# Fitting two helices to a glycine-rich loop and its greasy neighbors

A glycine-rich loop offers a binder few side chains to grip, so much of the recognition has to come from hydrogen bonds to bare backbone. On this target, a putative transcriptional regulator from Chromatiaceae, such a loop lay beside small alanines, a hydrophobic patch and an aspartate. A binder had to accommodate polar, greasy and charged surfaces at close quarters.

The target sequence, possibly one domain of the protein: MKPTYRLVRLAEGMGRTGLGRSAFYAAISDGFLPKPVKLGRASAWPEHELDSVVAAMIRGDSPELLRDLVRRLHAERAHCGRDIAMPG

The starting design, a 65-residue minibinder: MSRRRRRLLAELRRLKADMVESIWRNVQRYAAEGLAPGEIEATVRANINWYFAIMEERLREAEAS

Predicted complex (target, then binder):
Amino acid sequence: MKPTYRLVRLAEGMGRTGLGRSAFYAAISDGFLPKPVKLGRASAWPEHELDSVVAAMIRGDSPELLRDLVRRLHAERAHCGRDIAMPG
Amino acid sequence: MSRRRRRLLAELRRLKADMVESIWRNVQRYAAEGLAPGEIEATVRANINWYFAIMEERLREAEAS
């Protein structure tokens, strides 16, 4: 299996999360959404990270579970593209 | 009323307006993508829960300051 990584810009990120612009940035500030990665001067978000958070919101995860998920997603960025098995 | 309270109310009104626009846009988009009505309802509920979590955080910040 080969992982596919895709970065999305603000408009698509808003569409995937269902948040308007003001709420999208507020959610990032509150720790409910991951921070963007910078592509030069532009901001983008990993598609799989946004999808993970959306799934958690649909499940009804608590705000603290959302923050935990976002922290994990941020930590995983340091290992992006590395072939590391994650034991249970 | 205080300047802090006016700022909080203005932010909550902005978040409310943003939520209404976002829900309307999302319902139209998800229907066009072929989601069933029940799936659309689940996304609307999640959307509202997100906005409430953000609003609650603003209230907590106001109490702490």

All structures and outcomes here were predicted by computation, and none was checked in the laboratory. Each step applied one or more swaps to the current lead, the best design up to that point.

## Around the edges of the site

Carrying Arg29Pro and Arg58Ile, the modelled complex appeared less stable than the starting one. In the binder's first helix, Arg29 had hydrogen-bonded to the backbone of target Gly15, while Arg58 in the second had formed a salt bridge with target Asp30. The variant could not be placed reliably. Either a proline-distorted helix or the lost charge pair might have been responsible.

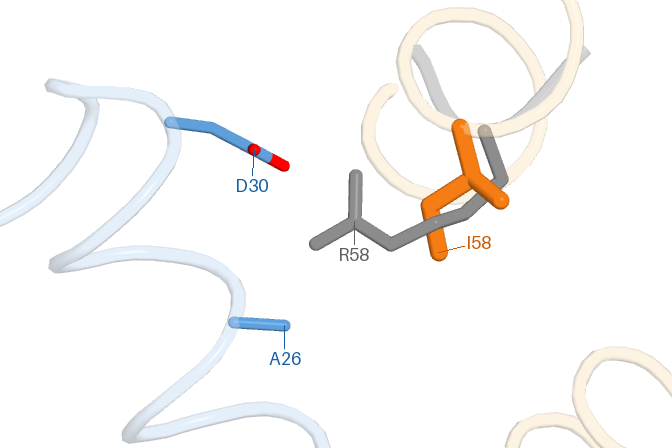
Arg58Ile overlaid on the earlier pose, with the old side chain in gray, the new one in orange, and target Ala26 and Asp30 in blue. In every panel, a dashed line is a polar contact in that particular model; the text counts only contacts that most of the models share.

Introduced into the starting binder, Leu15Met, Tyr30Gln and Tyr51Met lowered the predicted affinity. Leu15 had rested on target Ala23, and Tyr30 had only grazed the target. Tyr51 had packed against target Leu19 and Ala23 while hydrogen-bonding to the Gly20 backbone. No dependable pose emerged, though methionine's lack of a ring and hydroxyl made position 51 a reasonable suspect.

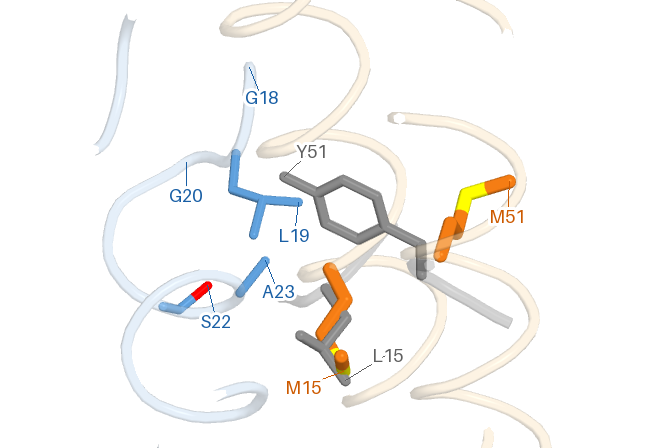
Tyr51Met and Leu15Met near target Leu19, Gly20, Ser22 and Ala23.

With Thr43Leu in place, binding was expected to increase over the start. Thr43, in the second helix, had made no lasting contact, whereas leucine reached target Ile58. The longer, nonpolar side chain probably extended the hydrophobic interface, and this variant became the current lead.

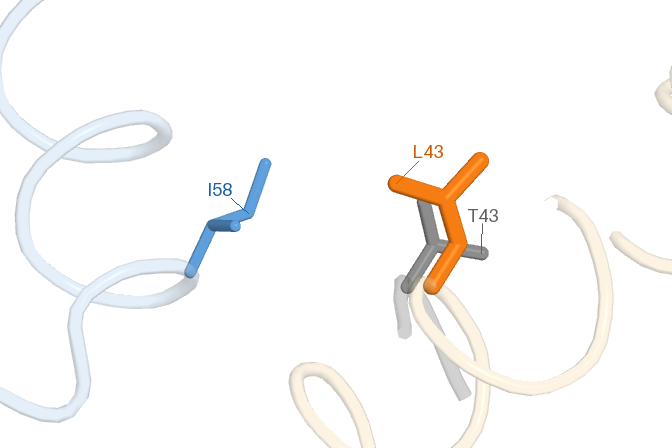
Thr43Leu beside target Ile58.

## The loop backbone and the alanine face

The complex carrying Asp18Met, Asn26Ser, Asn47Leu and Ala53Asp was predicted to be far less stable than the current lead, and its geometry was uncertain. Binder Asp18 had hydrogen-bonded to the backbone of target Gly20, Ser22 and Ala23, and both asparagines to that of target Gly18. Ala53 had touched target Phe32. Stripping polar partners from the loop and putting a charge beside an aromatic ring could both have been costly.

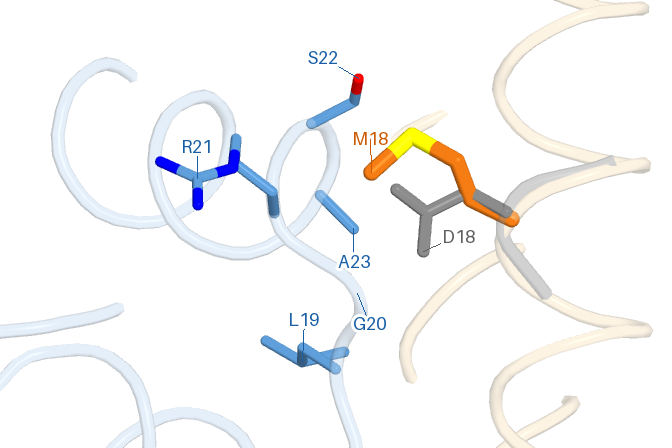
Asp18Met overlaid on the earlier pose, beside target residues Leu19 through Ala23.

Together, Val27Arg, Asn47Ile, Ile54Leu and Glu57Arg severely compromised the computed affinity. Val27 had lacked a steady partner, Asn47 had bonded to the target loop, and Ile54 had covered target Ala23, Ala27 and Phe32. Glu57 had paired with target Arg67 while sitting near the like-charged Asp30. Without a trustworthy structure, the loss could not be traced to any one swap.

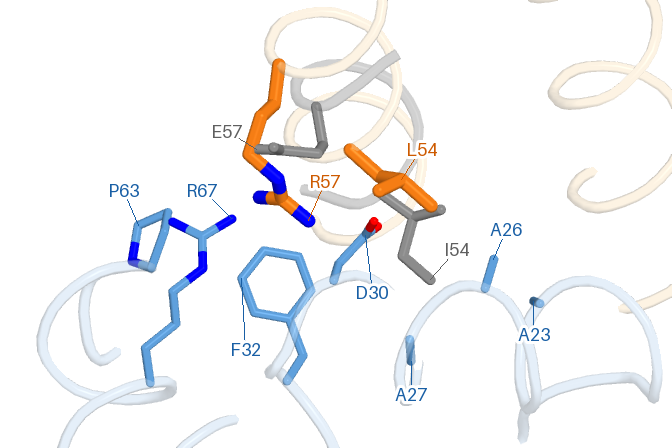
Ile54Leu and Glu57Arg overlaid on the earlier pose, with target Ala23, Ala27, Asp30, Phe32 and Arg67.

Once Asp18Glu and Ile54Leu were made, binding was expected to rise above that of the current lead. Leu54 kept isoleucine's contacts and added target Ala26, while Glu18 only brushed target Ser22 and Ala23, giving up aspartate's hydrogen bonds. Elsewhere, binder Asn49 and Trp50 gained bonds to the backbone of target Met57 and Thr17, respectively, and binder Ser22 lost its bond to target Gly20. The gains apparently outweighed the losses, and both swaps were kept.

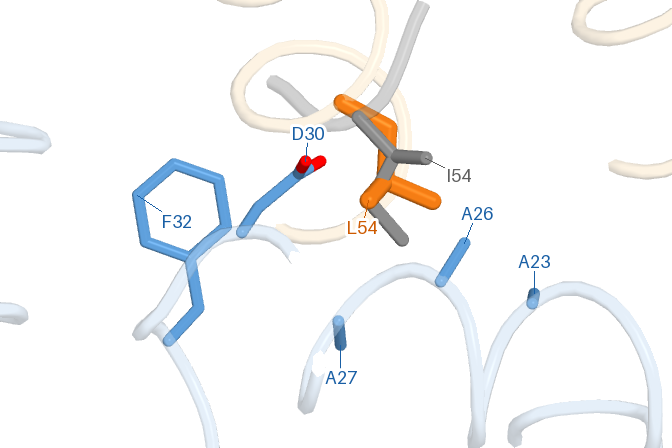
Ile54Leu among target Ala23, Ala26, Ala27, Asp30 and Phe32.

With Asn49Phe and Leu54Pro, the modelled complex appeared much less stable than the current lead. Phenylalanine could not reproduce Asn49's side-chain hydrogen bonding to target Met57. Proline, which lacks a backbone NH, may also have disrupted the second helix just where Leu54 had met the target's alanines. No clear binding arrangement was found.

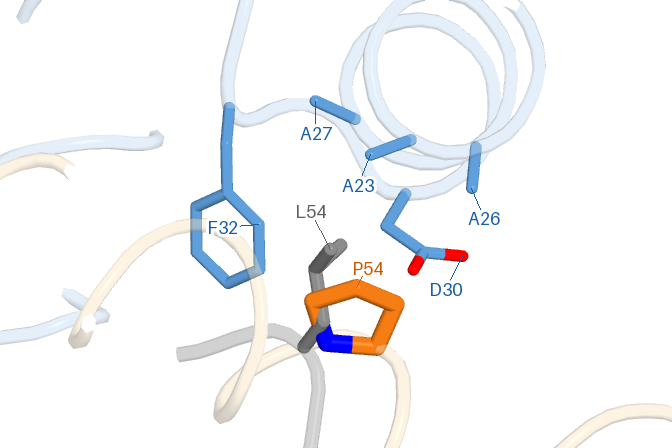
Leu54Pro with target Ala23, Ala26, Ala27 and Phe32.

The combination of Glu18Gly, Ala46Gln, Asn49Arg and Leu54Ile sharply reduced the predicted affinity and left the pose unresolved. Glu18 had made only light contact, Ala46 had sat against target Met57 and Ile58, Asn49 had bonded to Met57, and Leu54 had covered the alanine face. Larger polar side chains might have crowded target Met57, and glycine might have loosened the first helix.

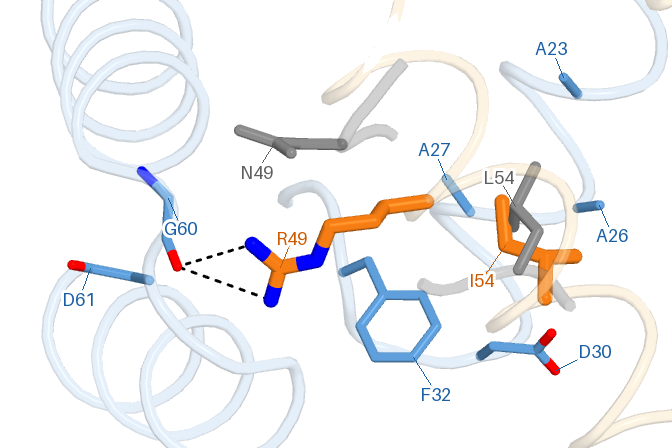
Leu54Ile and Asn49Arg with target Ala26, Ala27, Phe32, Gly60 and Asp61.

## The hydrophobic patch and the nearby aspartate

Once Asn47Ile, Trp50Val, Ala53Met and Glu57Arg were introduced, binding was expected to increase greatly over the current lead. Ile47 traded a hydrogen bond to target Gly18 for packing against it. Val50 retained only target Leu19 and Met57 from tryptophan's broad footprint, while Met53 reached beyond target Phe32 to Pro63 and Leu66. Arg57 turned a like-charge encounter with target Asp30 into a salt bridge, although its former partner, target Arg67, now faced a positive charge.

Meanwhile, binder Glu18 gained hydrogen bonds to target Ser22, and binder Asn49 lost its backbone bond. Redistributing bulk may have seated the second helix better, but no swap could be credited alone. All four were carried forward, including two that had belonged to a much poorer combination earlier.

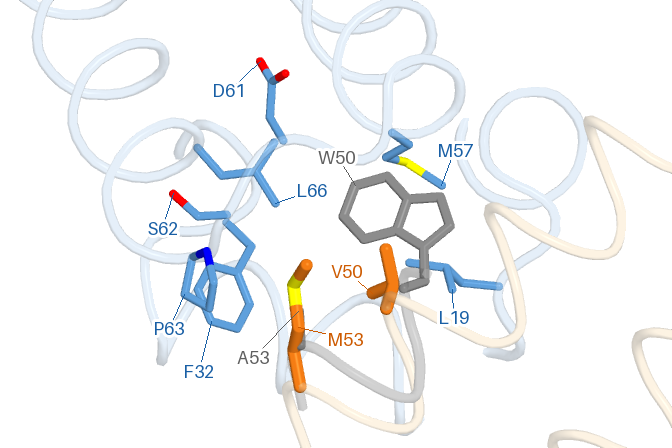
Trp50Val and Ala53Met against target Leu19, Phe32, Met57, Pro63 and Leu66.

Carrying Ile47Ala and Val50Ile, the complex was computed to be less stable than the new lead. Both positions kept their target partners, Gly18 for position 47 and Leu19 and Met57 for position 50. Hydrogen bonds shifted along the binder's first helix, with gains at Ser22 and Tyr30 and losses at Glu18 and Asn26. These mixed changes did not clearly explain the decline.

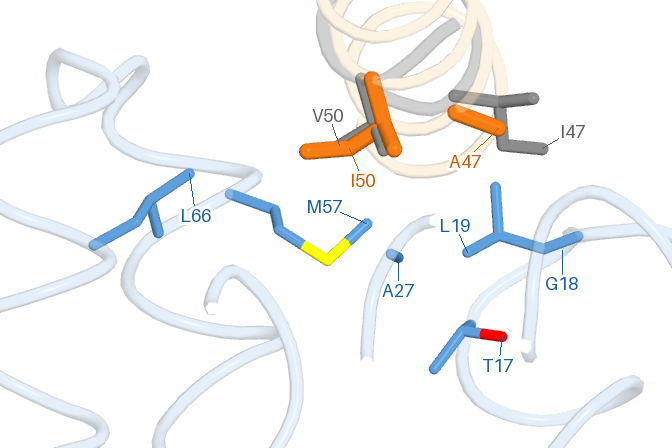
Val50Ile and Ile47Ala near target Gly18, Leu19 and Met57.

## Where the loop meets the helix

Introduced alone, Glu18Leu gave a far lower predicted affinity, with no reliable pose. In the current lead, Glu18 hydrogen-bonded to the backbone of target Ser22 and Ala23 and to that serine's side chain. Backbone NH groups at the start of a helix are natural partners for a carboxylate, so the loss probably reflected leucine's inability to accept those bonds.

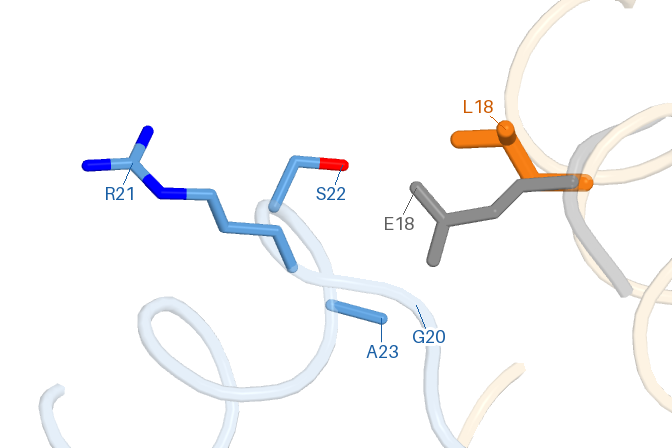
Glu18Leu beside target Gly20, Arg21, Ser22 and Ala23.

With Tyr51His and Arg58Glu, binding was expected to fall well below that of the current lead. The shorter histidine may have missed tyrosine's bond to target Gly20 and its packing on Leu19 and Ala23. Glutamate put a negative charge where arginine had paired with target Asp30. The binder's placement was too uncertain to check either explanation.

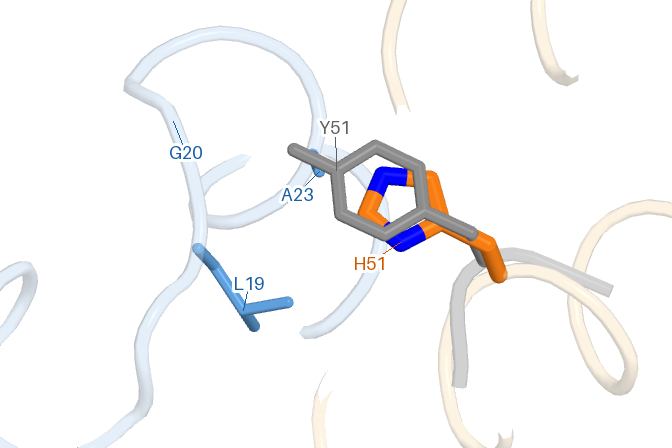
Tyr51His with target Leu19, Gly20 and Ala23.

Bearing Ala42Arg and Leu54Ile, the modelled complex appeared more stable than the current lead, and both swaps were retained. Ala42 had skimmed target Ile58, whereas arginine found no consistent partner at this step. Ile54 kept the target's alanines and Phe32 but lost touch with Asp30. The contacts offered no evident reason for the gain.

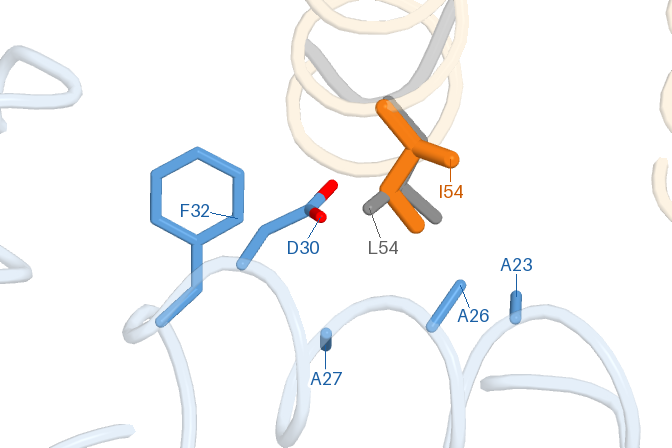
Leu54Ile facing target Ala23, Ala26, Ala27, Asp30 and Phe32.

Added to that binder, Leu9Ile, Val20Pro and Ile54Leu improved the predicted affinity, and all were kept. Binder positions 9 and 20 had no steady target contact before or after, and Leu54 regained target Asp30. Binder Leu15 and Asn26 picked up packing on target Ser22 and Gly18, respectively, and Glu18 added a bond to the backbone of target Arg21. Proline may have adjusted the first helix, though its effect was not isolated.

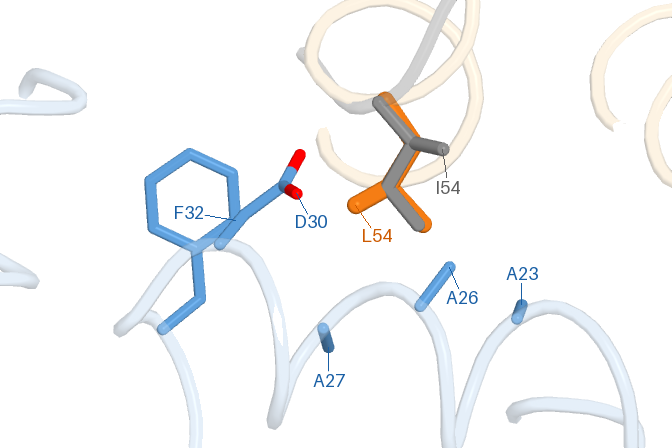
Ile54Leu beside target Ala23, Ala26, Ala27, Asp30 and Phe32.

Once Glu18Pro was made, binding was expected to drop steeply from the current lead. Glutamate had been hydrogen-bonding along the target backbone from Gly20 through Ala23, as well as to the side chain of target Ser22. Proline could supply none of this and may also have bent the binder's helix. The variant had no well-defined position on the target.

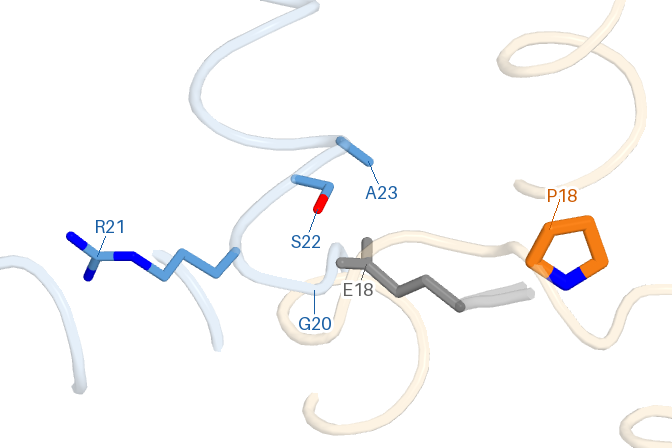
Glu18Pro overlaid on the earlier pose, with target Gly20, Arg21, Ser22 and Ala23.

Carrying Tyr51Gln alone, the complex was predicted to be far less stable than the current lead, and no convincing pose was found. Glutamine could in principle hydrogen-bond, but it was probably a poor substitute for a rigid ring that lay against target Leu19 and Ala23 while presenting a hydroxyl to Gly20.

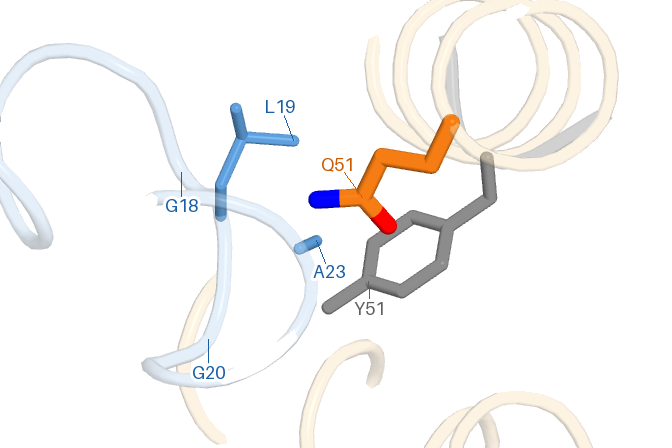
Tyr51Gln overlaid on the earlier pose, near target Gly18, Leu19, Gly20 and Ala23.

Introduced together, Tyr51Phe and Leu54Ile lowered the computed affinity, so the current lead stood. Phe51 preserved the packing on target Leu19 and Ala23 but lost the bond to Gly20. Ile54 no longer touched target Asp30, and binder Arg58 gained contact with target Ala26. The decline was milder than with glutamine, which suggested that the ring mattered, although the cost of losing the hydroxyl could not be separated from Leu54Ile.

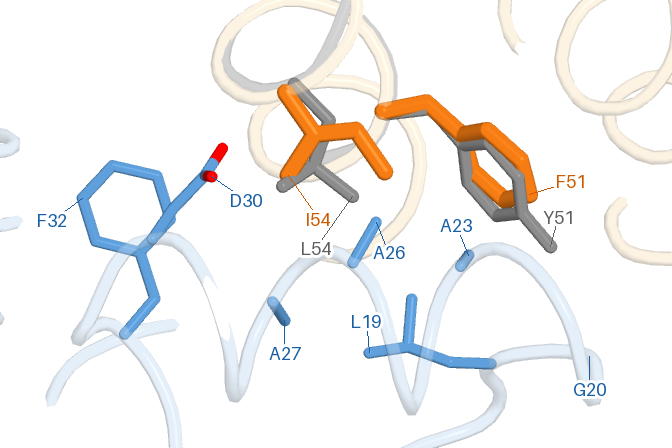
Leu54Ile and Tyr51Phe with target Leu19, Gly20, Ala23, Ala26, Asp30 and Phe32.

## The interface as a whole

The best design overall came from the step that made Leu9Ile, Val20Pro and Ile54Leu. It had a confidently modelled interface and was predicted to bind far better than the start, from which it differed by Leu9Ile, Asp18Glu, Val20Pro, Ala42Arg, Thr43Leu, Asn47Ile, Trp50Val, Ala53Met, Ile54Leu and Glu57Arg.

Its sequence: MSRRRRRLIAELRRLKAEMPESIWRNVQRYAAEGLAPGEIERLVRAIINVYFMLMERRLREAEAS

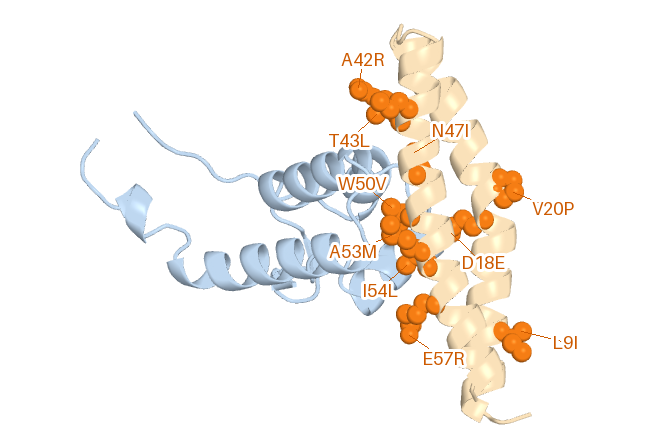
The final complex, with the target in pale blue, the binder in pale orange, and side chains that differ from the start as orange spheres.

Along the target's loop, the predictions favored side chains that hydrogen-bonded to backbone. The clearest cases were binder Glu18 and Tyr51, with binder Ser22, Asn26 and Arg29 making further backbone bonds nearby.

On the binder's second helix, they favored nonpolar packing: Leu43 against target Ile58 and, as a group, Ile47, Val50 and Met53 across target Gly18, Leu19, Met57 and Phe32. Position 54 suited an aliphatic side chain over the alanine face, with leucine and isoleucine each appearing in improved designs. Target Asp30 was met by positive charge from binder Arg57 and Arg58, though neither position was varied alone.

The predictions argued most directly against leucine or proline at binder position 18 and glutamine at 51. Combined swaps also cautioned against acidic residues at 53 or 58 and proline at the contact positions 29 and 54, even though proline was accommodated away from the interface at position 20.